Designing a nanobody against a bacterial CdiI immunity protein

A surface that mixes hydrophobic and charged side chains poses a chemical problem: a binder must cover the nonpolar groups without stripping water from charges that it cannot pair. The site considered here, on a bacterial CdiI immunity protein domain-containing protein, was of this kind, with leucine, valine and phenylalanine lying among acidic residues across helices and loops. The binder was a nanobody (VHH) of 117 residues. Structures and outcomes alike came from computer prediction, not from an assay.

Target sequence: MGLLYPTMRRELFEYLEWLSRAPSPSSEKDQEMVDHVVHFFFDDTGLADDPLRAVGAFLYDRQEAVAVARVVAEIDQILLRYGTERPNRFYLQAPEWAELTRLAGDTYRRLVTSDTALEES

Starting nanobody sequence: QVQLQESGGGLVQPGGSLRLSCAASGSDSKFYIMGWYRQAPGKQRELVAAITSSGITLYADSVKGRFTISRDNAKNTVYLQMNSLKPEDTAVYYCTATILSTLRLYWGQGTQVTVSS

Predicted starting complex, target first:
């Protein structure tokens, strides 16, 4: 079963994997990734508007879209709580970032499970 | 150039209501978080309420249950319905908006809300 935008799915994997790792707040590379993550979910893909629109494009089903929506909602809540103009290391140090890490890990594993199931069929 | 135009401030008696509006314009990029801050004389500016483009809201504890934030994404306009107003709500209210592409925060010029007998 082919998705319309497999490159976008690979990018989603990369962002979810990065989000799922413990952050290094002093790392300039990790600080830059905060901006890239926001732009990917909120600007480039439209996932923040409606992840269900990605079903068939780079998500397989509603369950994947719901998982992505939870990641987006946590990013929304962090930016809403602290505002958008803090230094990026601030967000990486925020207590709420741990929940984002957990949600991203859960979502990453769901996407891997979907890909593995389709390859075996 | 981003412009934020507030309206709806004024003088009201305790227990009364006001509705603030703020229209944002001047950006090709989407407005992400829109909100309201306030500043009373001699006090620091504080967040009152904010709302993301997806509709997630945050309120200061002092206004929960009395104030309601909403937005119309098609008009780039944010609203603050203020009910059960108290003298301690007296302040200049500032509209804010962020631009999604840069995440920079922009401020309106403010509108006075005065709650007094």
């Amino acid at each position: 079963m082919g998705l319309l935008y497999p490159t976008m799915r690979r990018e989603l994997f990369e962002y979810l994997e990065w989000l799922s790792r413990a952050p290094s707040p002093s790392s300039e590379k990790d600080q830059e990734m905060v901006d890239h993550v926001v732009h990917f979910f909120f600007d480039d893909t439209g996932l923040a508007d409606d992840p269900l629109r990605a079903v068939g494009a780079f998500l397989y089903d509603r369950q994947e879209a719901v998982a992505v929506a939870r990641v987006v909602a946590e990013i929304d809540q962090i930016l809403l709580r602290y505002g958008t103009e803090r230094p990026n290391r601030f967000y990486l140090q925020a207590p709420e970032w741990a929940e984002l890490t957990r949600l991203a890990g859960d979502t990453y594993r769901r996407l891997v499970t979907s890909d593995t199931a389709l390859e075996e069929s | 150039q981003v412009q934020l135009q507030e309206s709806g401030g004024g003088l009201v008696q305790p227990g009364g209501s006001l509705r603030l509006s703020c229209a944002a314009s001047g950006s090709d990029s989407k407005f992400y978080i829109m909100g309201w801050y306030r500043q009373a004389p001699g006090k620091q500016r504080e967040l009152v309420a904010a709302i993301t483009s997806s509709g997630i809201t945050l309120y200061a504890d002092s206004v929960k249950g009395r104030f309601t934030i909403s937005r119309d994404n098609a008009k780039n306009t944010v609203y603050l319905q203020m009910n059960s107003l108290k003298p301690e709500d007296t302040a200049v209210y500032y509209c804010t908006a962020t631009i999604l592409s840069t995440l920079r925060l922009y401020w309106g010029q403010g509108t006075q809300v005065t709650v007094s007998s």

Residues are numbered sequentially along each chain, not by an antibody convention. At the start, the nanobody's CDR1 reached target F42, D49, D76, L79, L80 and T84. CDR2 lay against target D76 and L80, while CDR3 met the target's helical V38, H39, F42 and D43 and its loop residues T84 and E85. Each trial made one nanobody substitution in the reference, meaning the best design so far, and was judged against it.

Trial 1. T98S, in CDR3, was predicted to destabilize the complex severely. The threonine had packed against target T84, whereas the serine variant could not be docked with confidence. Serine keeps the hydroxyl but lacks the methyl group, which may have supported that contact or the shape of the loop. The starting design remained the reference.

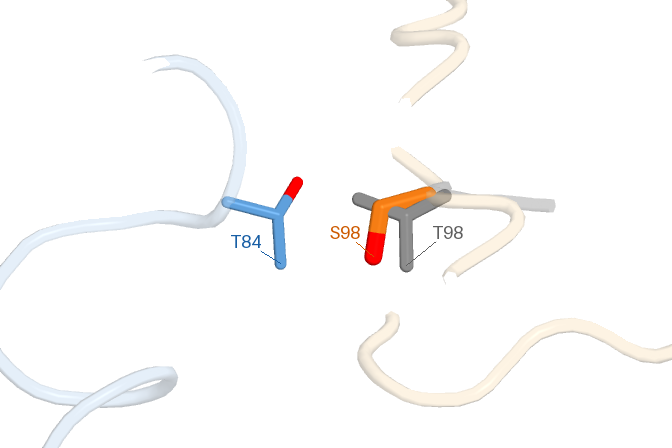
T98S laid onto the earlier design's pose near target T84, with the old side chain gray, the new one orange and target residues blue. In every panel, a dashed line is a polar contact in that particular model; the text counts only contacts that most of the models share.

Trial 2. With K30F, in CDR1, predicted affinity was far lower, and the substitution was dropped. The lysine had formed a salt bridge with D49 in a target loop; with phenylalanine, no reliable complex emerged. An aromatic ring cannot balance a carboxylate's charge, so the loss of the ion pair was the likely cause.

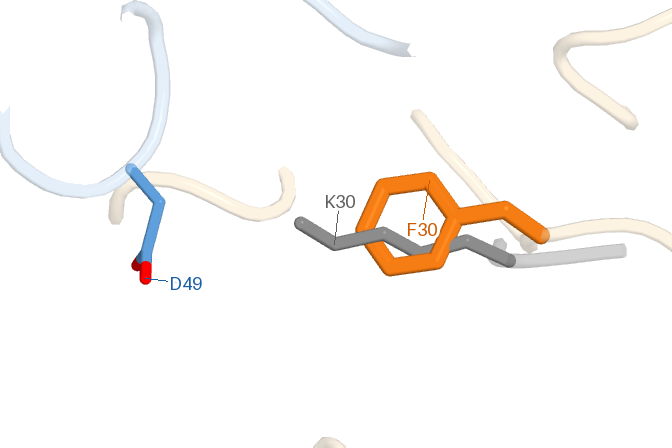
Close-up of K30F with target D49.

Trial 3. L105H, in CDR3, underperformed badly in silico and was set aside. The leucine had rested against target E85 and hydrogen bonded to it through the backbone, but the variant's placement was uncertain. Histidine offers the same backbone groups, which suggested that its more polar side chain was the difficulty.

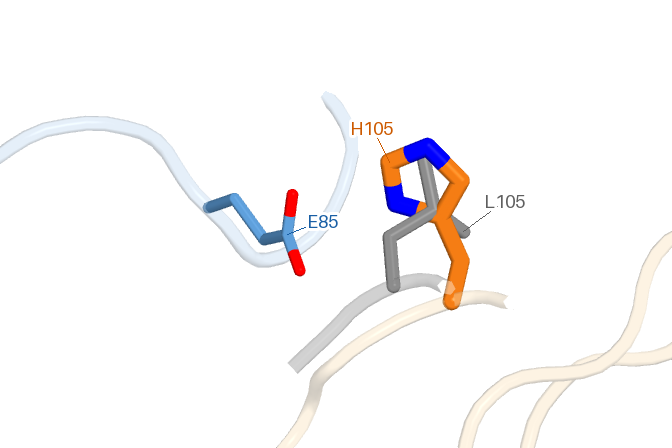
Close-up of L105H with target E85.

Trial 4. S101G, also in CDR3, lowered predicted affinity sharply and was not kept. The serine had made a backbone hydrogen bond to target H39, and the glycine variant found no dependable binding position. Glycine could in principle make the same bond, but its greater flexibility may have loosened the loop.

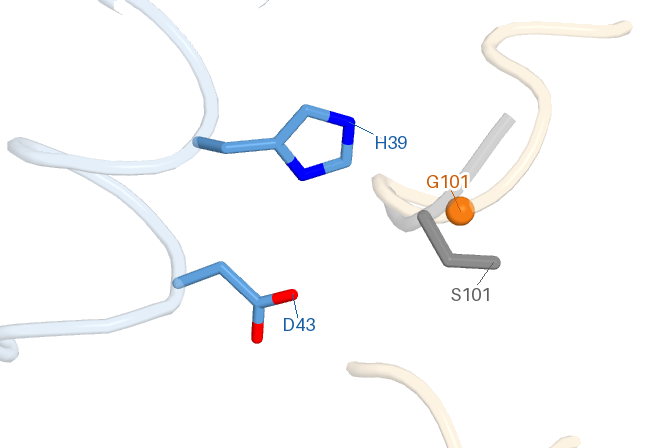
Close-up of S101G with target H39 and D43.

Trial 5. L105Y left predicted affinity essentially unchanged, so leucine stayed. Tyrosine preserved both the packing and the backbone hydrogen bond with target E85, and its ring also reached target G83 and T84. Elsewhere, nanobody T98 lost contact with target T84, and nanobody L103 with target V38. The gains and losses appeared to cancel.

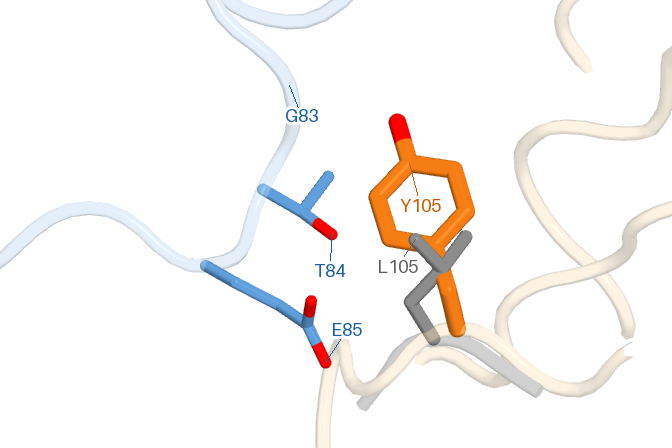
Close-up of L105Y with target G83, T84 and E85.

Trial 6. L58K, in CDR2, was predicted to destabilize the complex greatly and was discarded. The leucine had packed on the target's helical L80, whereas the lysine variant had no trustworthy orientation. Lysine probably brought a charge to a contact better served by hydrocarbon, and the neighboring target R81 carries the same charge.

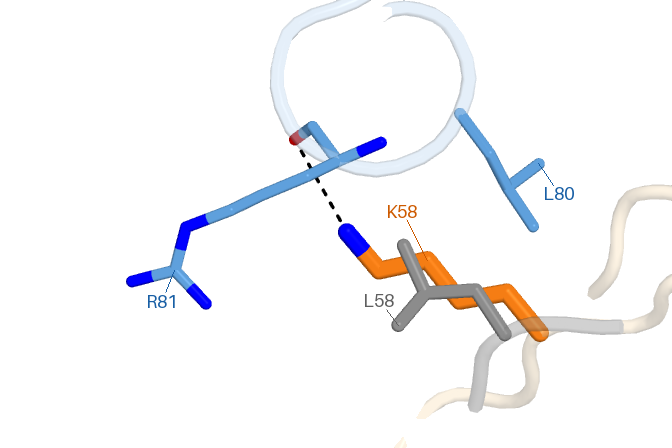
Close-up of L58K with target L80 and R81.

Trial 7. L58N also fell far short of the reference in silico and was rejected. The packing against target L80 gave way to an unresolved complex. Asparagine is neutral and near leucine in size, so charge repulsion could not explain both results at this position. Loss of nonpolar surface fitted both.

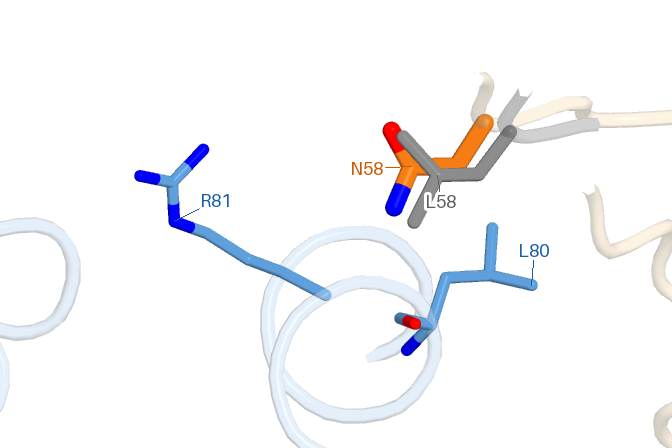
Close-up of L58N with target L80 and R81.

Trial 8. For L105K, predicted affinity was much lower, and the reference stood. Leucine's contacts with target E85 were not replaced by any credible arrangement, although lysine might have seemed a natural partner for glutamate. Together with the histidine and tyrosine results, this suggested that the position needed a largely hydrophobic side chain more than a complementary charge.

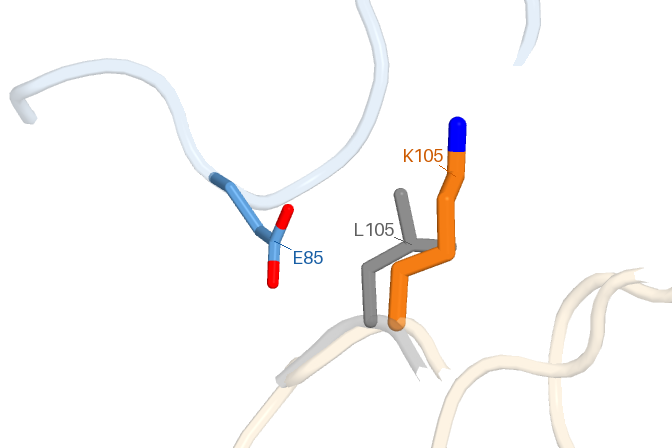
Close-up of L105K with target E85.

Trial 9. S54F, in CDR2, underperformed in silico and was not adopted. The serine had hydrogen bonded to the target's helical D76; the phenylalanine variant could not be positioned reliably. The substitution removed a hydroxyl and put a bulky ring near a carboxylate, and the trial did not separate those two possible costs.

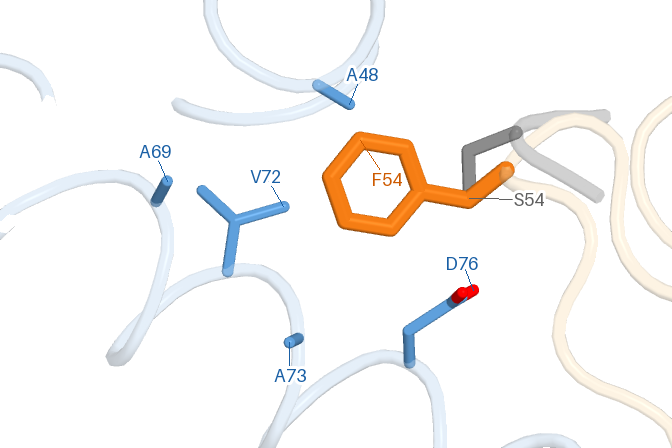
Close-up of S54F with target A48, A69, V72, A73 and D76.

Trial 10. T52V, in CDR2, was predicted to stabilize the complex greatly and became the reference. Valine packed on target D76 and L80 just as threonine had. The two are similar in shape, but valine has a methyl in place of the hydroxyl, which plausibly suited burial beside L80. The wider interface also shifted: nanobody L100 gained target D49, and nanobody L103 gained target F42. Meanwhile nanobody Y32 lost target T84, and nanobody I56 and S54 lost their packing and hydrogen bond, respectively, with target D76. The S54 bond was evidently dispensable in this setting.

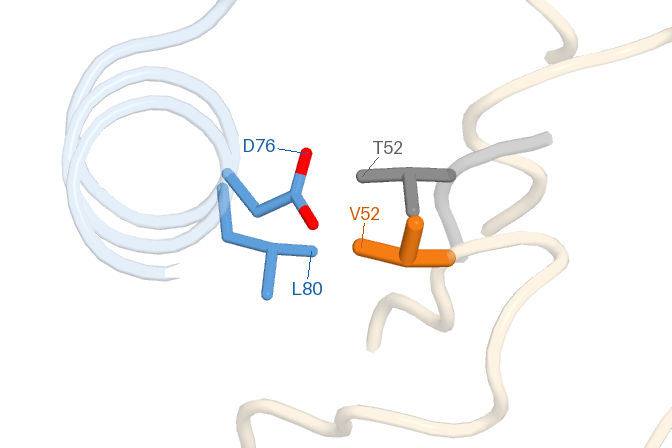
Close-up of T52V with target D76 and L80.

Trial 11. L105I, made on the T52V design, gave far lower predicted affinity and was dropped. Leucine had still packed against target E85, but its isomer yielded no convincing complex. Hydrophobicity alone was therefore insufficient. Isoleucine branches at the beta carbon, unlike leucine and tyrosine, and may have crowded the backbone here.

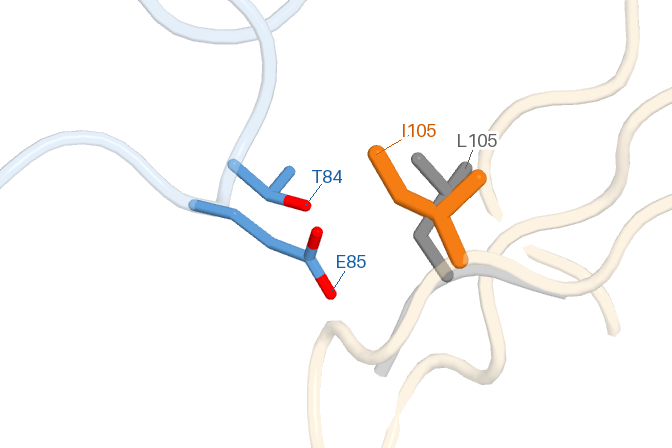
Close-up of L105I with target T84 and E85.

Trial 12. A50L, in CDR2, underperformed by a wide margin in silico, so alanine was retained. The alanine had only grazed target L80, and the leucine variant's docking was uncertain. A marginal contact need not mean an empty pocket: the larger side chain may have crowded the target or neighboring nanobody residues.

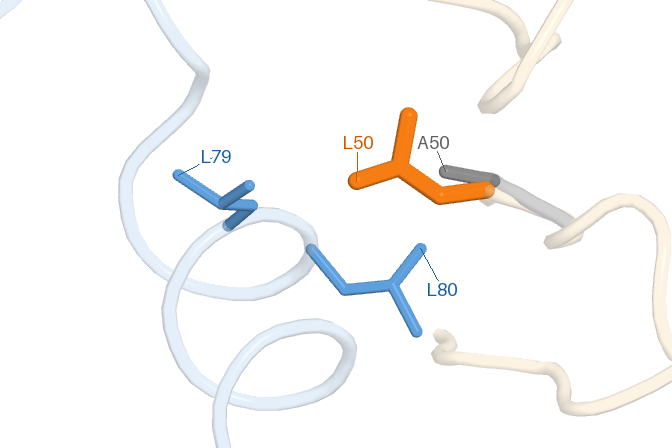
A50L laid onto the earlier design's pose, with target L79 and L80.

Trial 13. I56S, in CDR2, outperformed the reference in silico and was carried forward with T52V. The isoleucine had by now been only brushing target D76 and L80, and serine made similarly faint contact with target Q77 and L80. These contacts did not explain the gain. Possibly a small polar residue was better suited to a position at the rim of the interface.

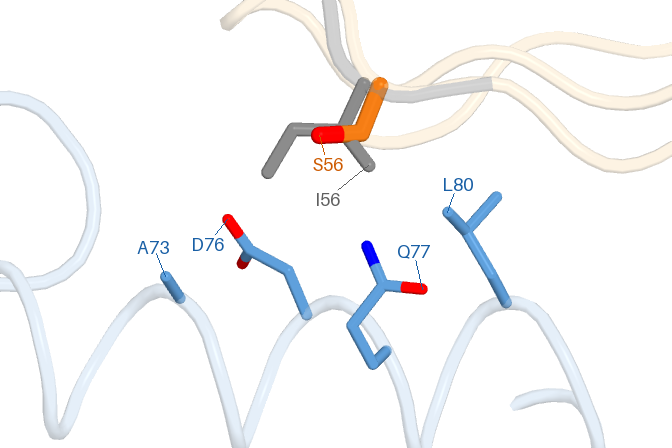
Close-up of I56S with target A73, D76, Q77 and L80.

Trial 14. L58K, now made on the T52V+I56S design, was again predicted to destabilize the complex severely and was not kept. In this reference, the leucine packed on both target L80 and R81; with lysine, the complex was once more poorly defined. The preference for a nonpolar residue appeared to survive the changes elsewhere in CDR2.

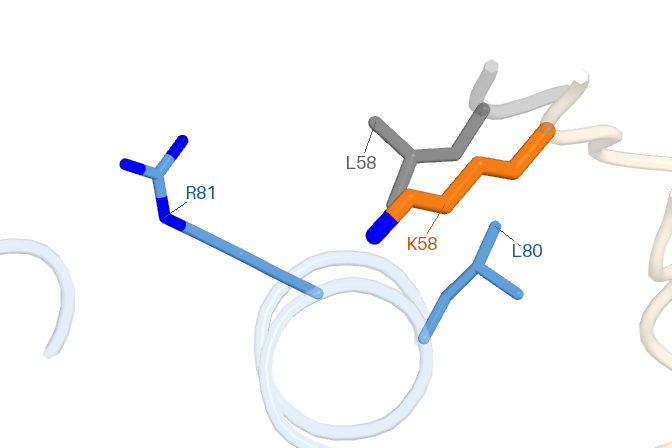
Close-up of L58K in the T52V+I56S design, with target L80 and R81.

Trial 15. Predicted affinity was higher with L100Y, in CDR3, and the new reference was T52V+I56S+L100Y. Leucine had packed on target F42 and D49. Tyrosine kept both contacts and extended to target A48, while nanobody L105 regained its backbone hydrogen bond to target E85. A broad ring with a polar tip plausibly suited a patch where an aromatic residue adjoins an acidic loop.

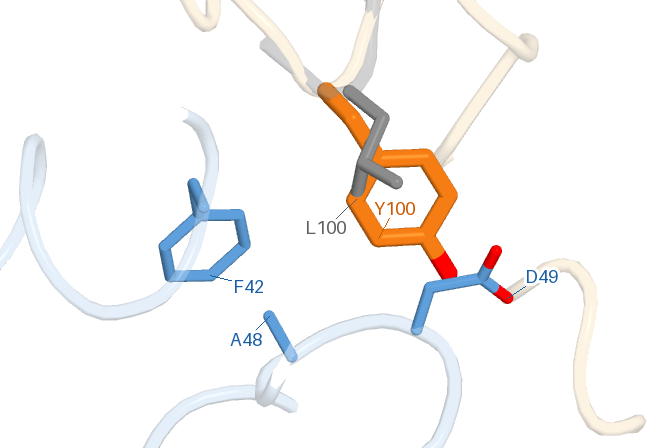
Close-up of L100Y with target F42, A48 and D49.

Trial 16. L58T lowered predicted affinity steeply, leaving the reference unchanged. Leucine had again been lying against target L80, and the threonine variant did not settle into a reliable position. Threonine is shorter and partly polar, so, like lysine and asparagine, it probably could not supply the hydrophobic surface needed there.

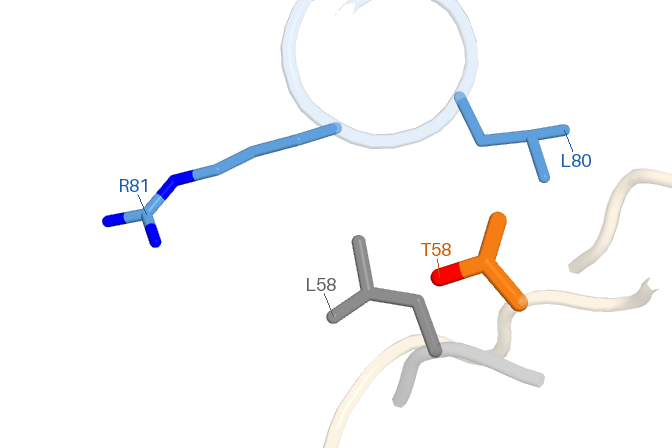
Close-up of L58T with target L80 and R81.

Trial 17. Y32L, in CDR1, was predicted to destabilize the complex greatly and was rejected. The tyrosine had packed on target F42, D76 and L79 and hydrogen bonded to D76; the leucine variant could not be confidently placed. Leucine has neither the flat ring nor the hydroxyl, and the loss of either could have been responsible.

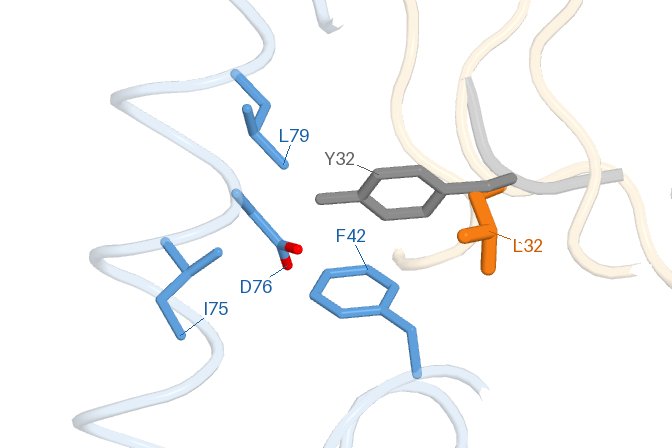
Y32L laid onto the earlier design's pose, with target F42, I75, D76 and L79.

The best design overall was T52V+I56S+L100Y. It far outperformed the starting nanobody in silico, and its interface was predicted with confidence.

Final nanobody sequence: QVQLQESGGGLVQPGGSLRLSCAASGSDSKFYIMGWYRQAPGKQRELVAAIVSSGSTLYADSVKGRFTISRDNAKNTVYLQMNSLKPEDTAVYYCTATIYSTLRLYWGQGTQVTVSS

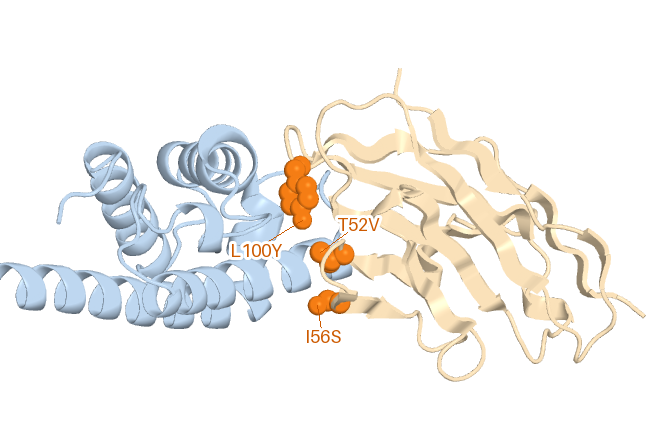
The whole final complex, with the target pale blue, the nanobody pale orange and the side chains that differ from the start as orange spheres.

The predictions favored a binder that covered the target's hydrophobic residues closely and met its aspartates with suitable partners. Around target L79 and L80, this meant aliphatic side chains: nanobody I33 touched both, while V52 and L58 packed on L80. Valine was much preferred to threonine at 52, and every polar replacement tried at 58 was heavily penalized. Around target F42, the favored arrangement had tyrosines at nanobody 32 and 100, the first also hydrogen bonding to target D76, with lysine at 30 pairing with target D49. Along the target's T84 and E85 loop, nanobody L103 and L105 supplied packing and backbone hydrogen bonds, and L103 also reached target V38 and F42. Positions 33 and 103 were never varied, so their roles rested on modelled contacts alone.

At the margins, the predictions favored small residues on the nanobody: alanine over leucine at 50, serine over phenylalanine at 54, and serine over isoleucine at 56. Position 105 tolerated tyrosine but not histidine, lysine or isoleucine. The predictions also argued against trimming nanobody T98 to serine or S101 to glycine, and against giving up either the charge at 30 or the tyrosine at 32.